The starting design is an antibody Fv set against a bacterial DUF5659 domain-containing protein. All structures and binding outcomes here come from computation, not experiment.

Target: MHTQPNKITFPTDNFQLACYLISEAIPLHSVDKANPRRVVFVFEESEQRKALTQKFLAYKALVEPHRFFSAQKDLKQLIYQNR

Starting design: VH: DVQLQESGPSLVKPSQTLSLTCSVTGDSSNFLSWSWIRKFPGNRLEYMGYVNLGSITSYNPSLKSRISITRDTSKNQYYLDLNSVTTEDTATYYCANGGYDYWGQGTLVTVSA VL: DIVLTQSPATLSVTPGNSVSLSCRASQSISSYLHWYQQKSHESPRLLIKAASERVSGIPSRFSGSGSGTDFTLSINSVETEDFGMYFCQQYDSRHKTFGGGTKLEIK

Modelled complex:
């Protein structure tokens, strides 16, 4: 349930950034659904993850469309899967 | 209370494909990426690669031409295929989750004529 | 590849004494380093995350320190259950690498 950055993980509630990081093969460790109105995606922290996030925020990210769509589809299914 | 278990052949001939399965039991809802690691004789560990959501993979560059890691979430299984093996691929093979806090028990694969 | 060099290769110790194990990286990896223990006939066990963060359930006699290129795993008052192999692993990028290991054995 960590929602703050640390040396081990990078949490984000930005769905599009999460899809981008997944499509760029940054390991997704967990998804924190404790607040259903603010789902948090928890990634492995690294210098590569930081660099990708900077590209994304600067509107400089480029993606392979099938990888991005596949990440988005699976992440939506994970988020909206009801019990 | 998650358990990982590797399975597959213990003996493979050179030039064949080594195929292993990692089966996950227990509560795996927080396991969203899986890795394969191998240990050679002489206690050297090598990271082989992993698979993420969307079946997105990342491979060790030295294995990139020979390796495939896939998943079947309906069976809660993760697969390693290593093509064109040689005796230098003899190792104990492990699967682990993305955080590396859960590992399978390992399976020894010997590549021999 | 980022090379991790562990030293010594073998470390003999009498139970009750303390030891330090070294891991040196070929380039800066910040604090992106894990430590593992592997006992005979067992799988690797994650001990320390991110150079210094002890995993829940790991005894407090284990600690990690360092950043950049030089890292240390310390074991205060070694117990008989601590003998085995110890590995460091970097995760600074997608391609992870391991050190060659240090064998901790009874003196």
């Amino acid at each position: 349930m960590h929602t703050q950055p640390n040396k081990i993980t990078f949490p984000t509630d930005n769905f599009q950034l999460a899809c981008y990081l997944i499509s760029e093969a940054i390991p997704l460790h967990s998804v924190d659904k404790a607040n259903p109105r603010r789902v948090v995606f928890v990634f492995e922290e690294s210098e590569q993850r930081k660099a990708l996030t900077q590209k994304f925020l600067a509107y400089k990210a480029l993606v392979e469309p099938h990888r991005f769509f596949s990440a988005q589809k699976d992440l939506k299914q994970l988020i909206y899967q009801n019990r | 209370d998650v358990q990982l278990q590797e399975s597959g052949p213990s003996l493979v001939k050179p030039s064949q494909t080594l195929s292993l399965t990692c089966s996950v039991t227990g509560d795996s809802s927080n396991f969203l990426s899986w890795s394969w690691i191998r240990k050679f004789p002489g206690n050297r560990l090598e990271y082989m690669g992993y698979v993420n959501l969307g079946s997105i993979t990342s491979y060790n560059p030295s294995l990139k031409s020979r390796i495939s890691i896939t998943r079947d979430t309906s069976k809660n299984q993760y697969y390693l295929d290593l093509n064109s093996v040689t005796t230098e691929d003899t190792a104990t093979y492990y699967c682990a989750n993305g955080g590396y806090d859960y590992w399978g028990q390992g399976t020894l694969v010997t590549v021999s004529a | 590849d980022i090379v991790l060099t562990q030293s010594p290769a073998t470390l003999s110790v009498t139970p009750g004494n303390s030891v330090s194990l070294s891991c040196r990286a070929s380039q800066s990896i910040s604090s992106y380093l894990h430590w593992y223990q592997q006992k005979s006939h067992e799988s690797p066990r994650l001990l320390i995350k991110a150079a210094s963060e002890r995993v829940s359930g790991i005894p407090s006699r284990f600690s990690g320190s360092g950043s950049g290129t030089d890292f240390t795993l310390s074991i205060n008052s070694v117990e008989t259950e601590d003998f085995g192999m110890y590995f460091c692993q970097q995760y600074d990028s997608r391609h992870k690498t391991f050190g060659g290991g240090t064998k901790l054995e009874i003196k």

Numbering is sequential along each chain, rather than by an antibody scheme. H: and L: mark the heavy and light chains, and unprefixed residues belong to the target.

On the heavy side, H:L32 lies against L28 to V31 and L78. CDR-H2 covers I22 and the A25 to L28 loop, while H:R71 forms a salt bridge with D74. On the light side, L:Y32 rests along E45 to E47, CDR-L2 meets K7 and I8, and L:R94 and L:K96 pair with E24 and E44. This design is the first template, meaning the best so far, from which each candidate is made and against which it is judged.

## Candidate 1

Combining H:N30S, L:Y32Q and L:A50I is predicted to impair binding. The L:Y32 ring spans E45 to E47 and hydrogen-bonds to E47 and K50, whereas glutamine keeps only the E45 contact. L:I50 adds N6 and I8, but L:Y91 and L:R94 lose backbone hydrogen bonds, and position H:30 stays peripheral. Losing the ring is a plausible cause, though it is not tested alone.

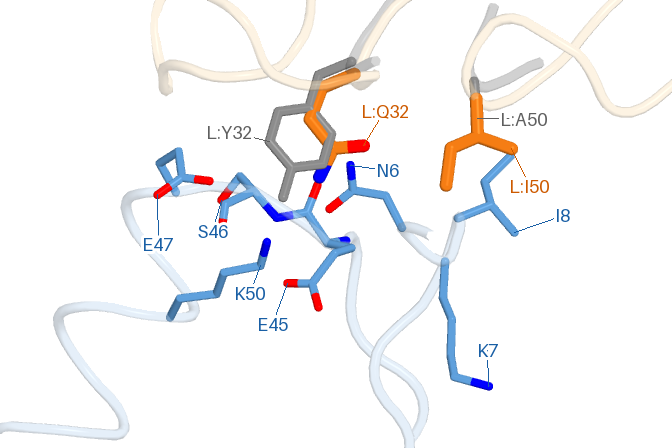
L:Y32Q and L:A50I near N6 to I8, E45 to E47 and K50, with old side chains gray, new ones orange and target residues blue. In every panel, a dashed line is a polar contact in that particular model; some don't hold up in repeat predictions, and the text doesn't count them.

## Candidate 2

The L:Y32H, L:K96S variant is expected to leave the binder far less able to bind. No reliable pose emerges, so only the old contacts can guide us. Histidine lacks tyrosine's reach toward E47 and K50, and serine cannot replace the salt bridge to E44. Either loss could matter.

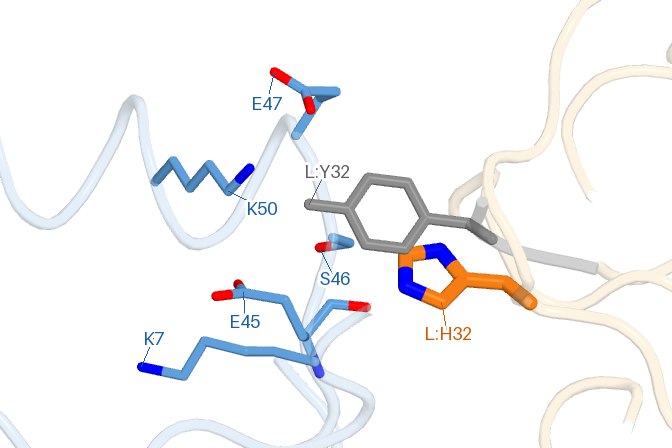
L:Y32H beside K7, E45 to E47 and K50.

## Candidate 3

Taken together, L:Y32M, L:A50P and L:Y91H make modelled binding weaker than the template's. Methionine, like glutamine, retains only E45. L:P50 trades K7 for I8, and L:H91 gives up the hydrogen bond to the K7 backbone and only grazes E44. The pattern suggests that this patch suits tyrosine's combination of a broad ring and a hydroxyl.

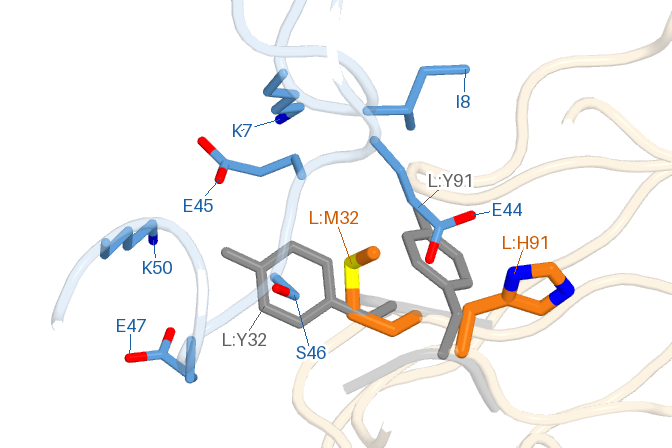
L:Y32M and L:Y91H near K7, E44 to E47 and K50.

## Candidate 4

With H:N52Y, H:G54N and L:K49L, the binder is predicted to bind far less tightly, and it cannot be placed with confidence. In the template, H:N52 hydrogen-bonds to the backbone of I26 and L28, the H:G54 backbone bonds to S70 and D74, and L:K49 touches I8. Larger side chains may crowd the closely fitted CDR-H2.

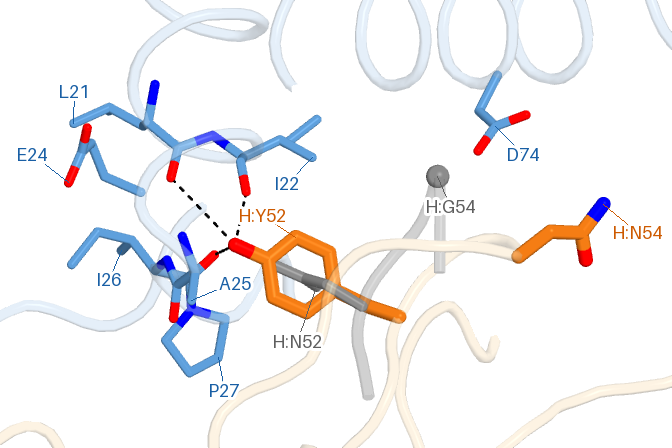
H:N52Y and H:G54N near I22, A25 to P27 and D74.

## Candidate 5

H:N52R, H:L53D and L:S52Q together severely impair computed binding. Again there is no dependable pose. Arginine may be too long for the space beside P27, and aspartate puts a negative charge where leucine met I22, L28, L75 and the acidic D74. The hydrogen bond from L:S52 to K7 is also at risk.

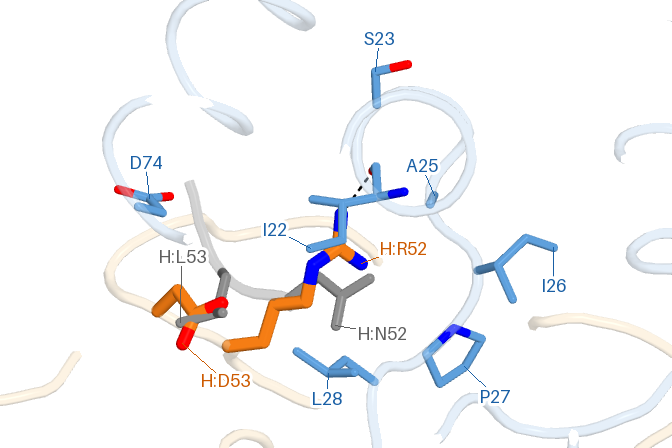
H:N52R and H:L53D near I22, P27, L28 and D74.

## Candidate 6

The H:G54E, H:I56L variant is expected to be much less able to bind, and its placement is unresolved. Glutamate would bring bulk and like charge next to D74. Leucine branches differently from isoleucine and might fit less well against I22, A25 and R67.

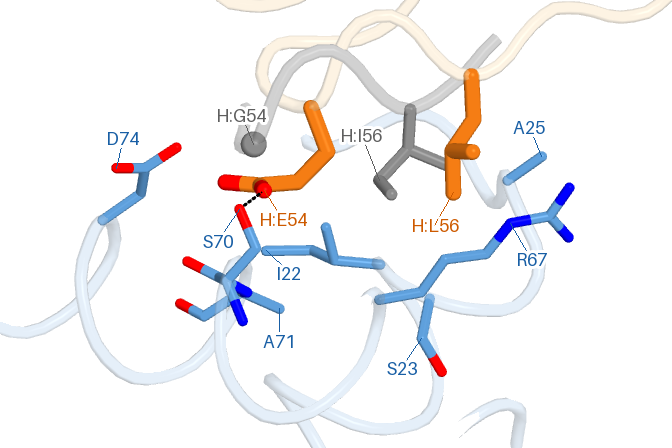
H:I56L and H:G54E near I22, A25, R67, S70 and D74.

## Candidate 7

The combination of H:L32V, H:N52V and L:A50Y is predicted to bind about as tightly as the template, which stays in place. H:V32 keeps L28 and L78 but withdraws from H29 to V31. H:V52 exchanges backbone hydrogen bonds for contact with I22, L:Y50 adds I8, and H:S55 gains a bond to D74. Gains may offset losses, and compact size at H:52 seems to matter more than polarity.

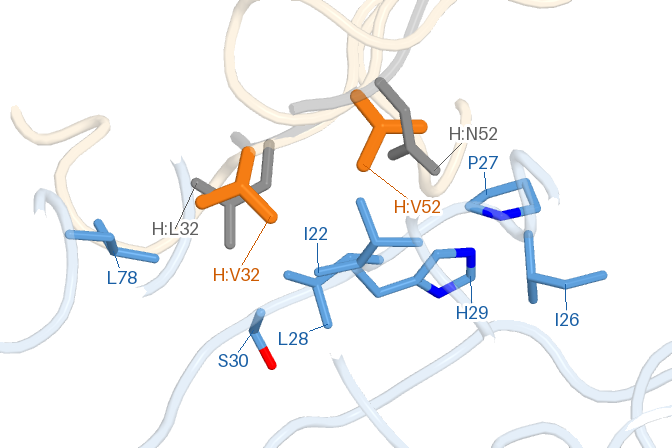
H:L32V and H:N52V near I22, I26 to S30 and L78.

## Candidate 8

With H:Y50K and H:G99F, predicted binding falls far below the template's, and no trustworthy pose is found. H:Y50 covers A25 and P27 and hydrogen-bonds to the A25 backbone, a flat fit that flexible lysine is unlikely to copy. Phenylalanine also adds bulk where glycine only skimmed H29.

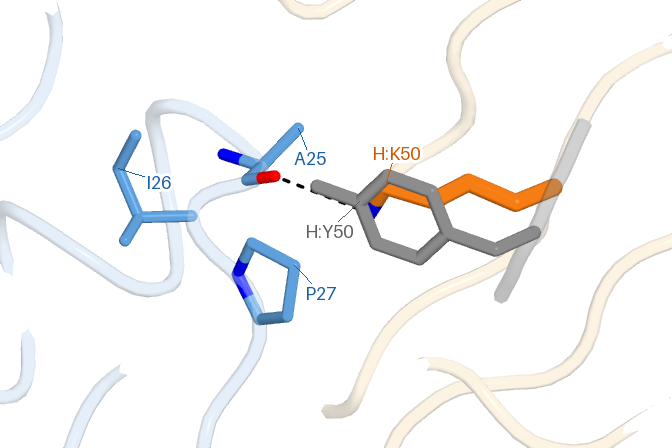
H:Y50K beside A25, I26 and P27.

## Candidate 9

Pairing L:K49D with L:R94K makes no real difference to predicted binding, so the template is kept. The pose changes, however. L:D49 leaves I8 for a salt bridge with K73, and L:K94 sits loosely near Q81 and R83, away from E24 and Q48. This result therefore does not show that lysine can do arginine's job at the original site.

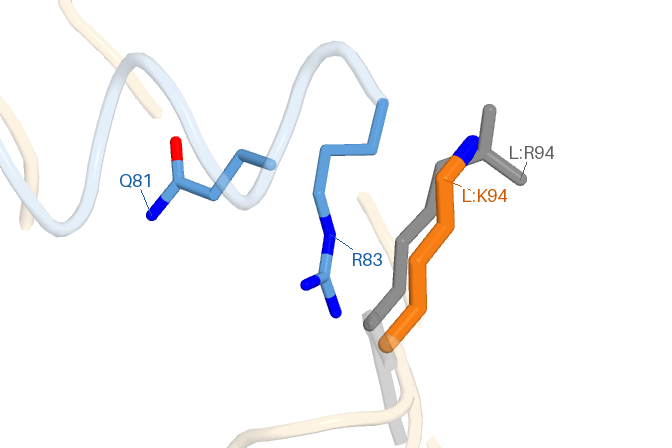
L:R94K near Q81 and R83, with the old binder laid onto the new pose.

## Candidate 10

The H:G98V, L:D92H variant is predicted to bind better and becomes the template. Valine gives up glycine's backbone bond to H29 but lies against P27 and E44. L:H92 rests on E47 and bonds to it backbone to backbone, where aspartate made little contact. L:Y91 and L:S93 also gain contact with E45 and Q48. Filling space and removing a negative charge near E47 could both contribute.

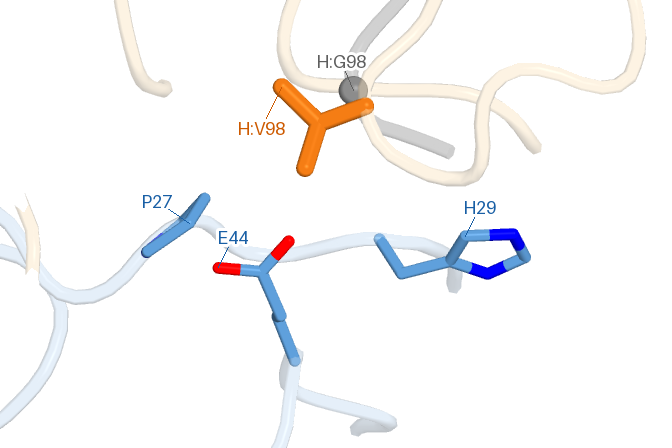
H:G98V beside P27, H29 and E44.

## Candidate 11

Together, H:S33V, H:G54S and L:S93N are expected to tighten binding, and all three are carried forward. H:V33 replaces hydrogen bonds to L28 with nonpolar contact there and keeps P27. H:S54 touches S70 and hydrogen-bonds to D74, suggesting that a small polar side chain fits here. L:N93 adds a bond to the Q48 backbone, while H:N52 shifts its bond from I26 to I22.

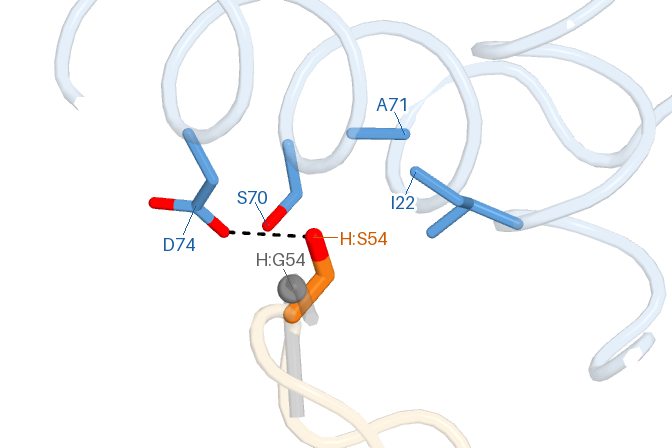
H:G54S beside I22, S70, A71 and D74.

## Candidate 12

The variant with H:L53Y, H:S54P and L:R94L is predicted to bind far less tightly than the template. Leucine still touches A25, I26 and Q48, but loses arginine's salt bridge to E24 and its hydrogen bonds to E24 and Q48. Proline drops the bond to D74, and H:Y53 trades I22 for L78. The lost polar contacts are a likely explanation.

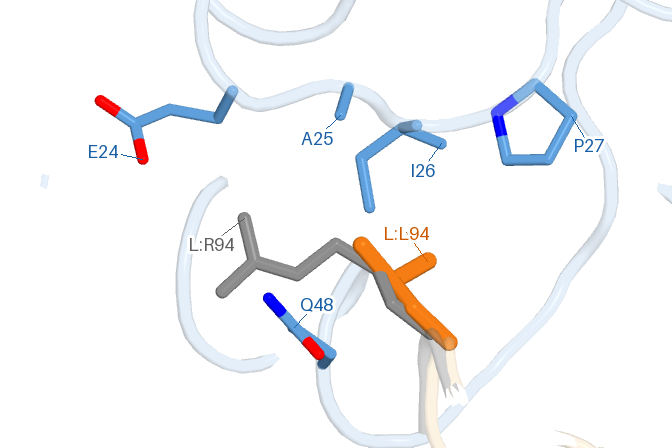
L:R94L beside E24 to P27 and Q48.

## Candidate 13

H:L32F, H:Y100K and L:H92N together improve modelled binding, and this becomes the template. Phenylalanine keeps L28, S30 and L78 and extends over H29 and V31. H:K100 hydrogen-bonds to the H29 backbone, which tyrosine scarcely reached. L:N92 adds a backbone bond with Q48, and L:S30 gains a bond to E47. Both chains appear to sit more snugly, though no single change can be credited.

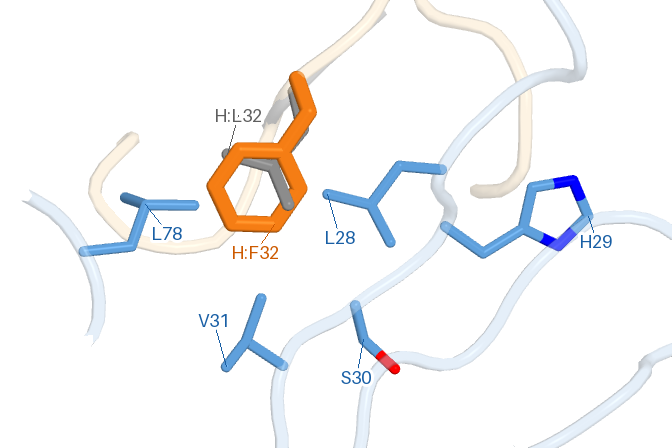
H:L32F against L28 to V31 and L78.

## Candidate 14

The H:N30S, H:V33L, L:E53I variant is expected to bind about as well, leaving the template unchanged. H:S30 loses asparagine's contact with S30 and its bond to V31, and H:L33 keeps P27 but not L28. L:I53 adds N6 alongside I8, and L:S52 bonds to N6, perhaps compensating.

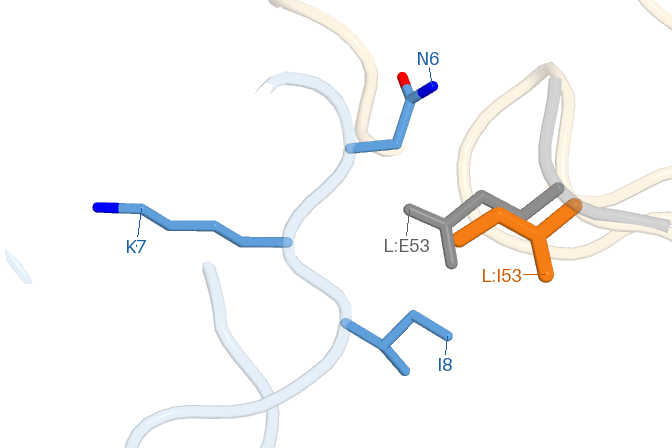
L:E53I beside N6, K7 and I8.

## Candidate 15

H:G99N, L:S31D and L:E53S leave computed binding about where it is, and none is retained. H:N99 settles against H29, but H:N30 loses S30 and V31, and H:V33 loses L28. L:D31 and L:S53 only brush N6 and I8, so these edge positions appear tolerant.

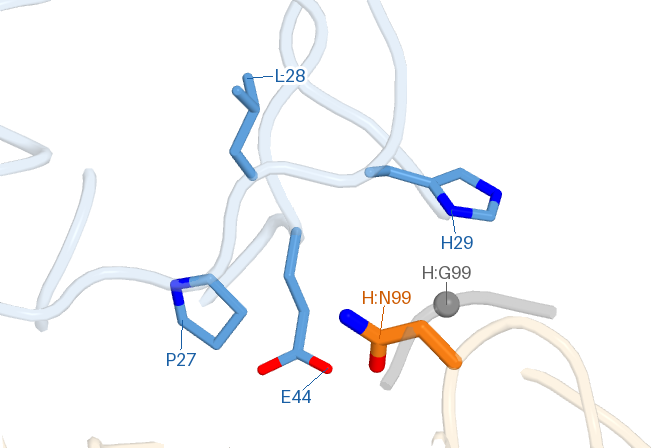
H:G99N near P27 to H29 and E44.

## What the target favors

Candidate 13 is the best overall, with a confidently modelled interface and far better predicted binding than the start. Relative to the start, it carries H:L32F, H:S33V, H:G54S, H:G98V, H:Y100K, L:D92N and L:S93N.

Final design: VH: DVQLQESGPSLVKPSQTLSLTCSVTGDSSNFFVWSWIRKFPGNRLEYMGYVNLSSITSYNPSLKSRISITRDTSKNQYYLDLNSVTTEDTATYYCANVGKDYWGQGTLVTVSA VL: DIVLTQSPATLSVTPGNSVSLSCRASQSISSYLHWYQQKSHESPRLLIKAASERVSGIPSRFSGSGSGTDFTLSINSVETEDFGMYFCQQYNNRHKTFGGGTKLEIK

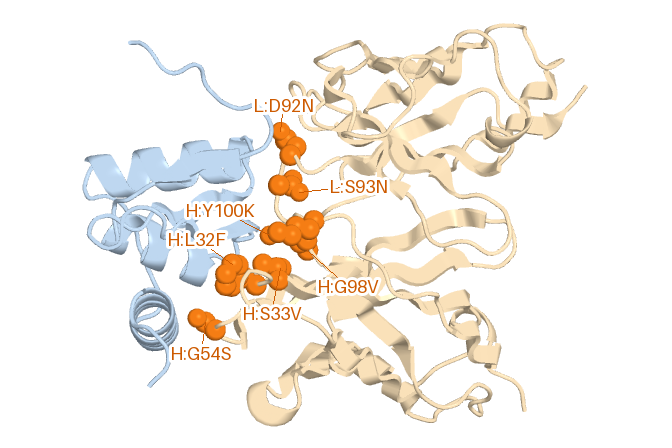
The whole final complex, with the target pale blue, the binder pale orange and side chains that differ from the start as orange spheres.

Because changes come in groups, preferences at single positions are inferences. The predictions favor nonpolar cover from I22 through V31 and onto L78: phenylalanine at H:32, valine at H:33 and H:98, tyrosine at H:50, leucine at H:53 and isoleucine at H:56. They favor compact residues at H:52 and H:54, with serine bonding to D74, and lysine at H:100 reaching the H29 backbone.

The acidic side of the target suits tyrosines at L:32 and L:91, asparagines at L:92 and L:93 along E47 and Q48, and the positive charges of L:R94 and L:K96 opposite E24 and E44. CDR-L2, beside K7 and I8, appears more forgiving. The predictions argue against bulk at H:52 or H:54, negative charge beside D74 or E47, and removing the tyrosines or salt bridges that anchor this pose.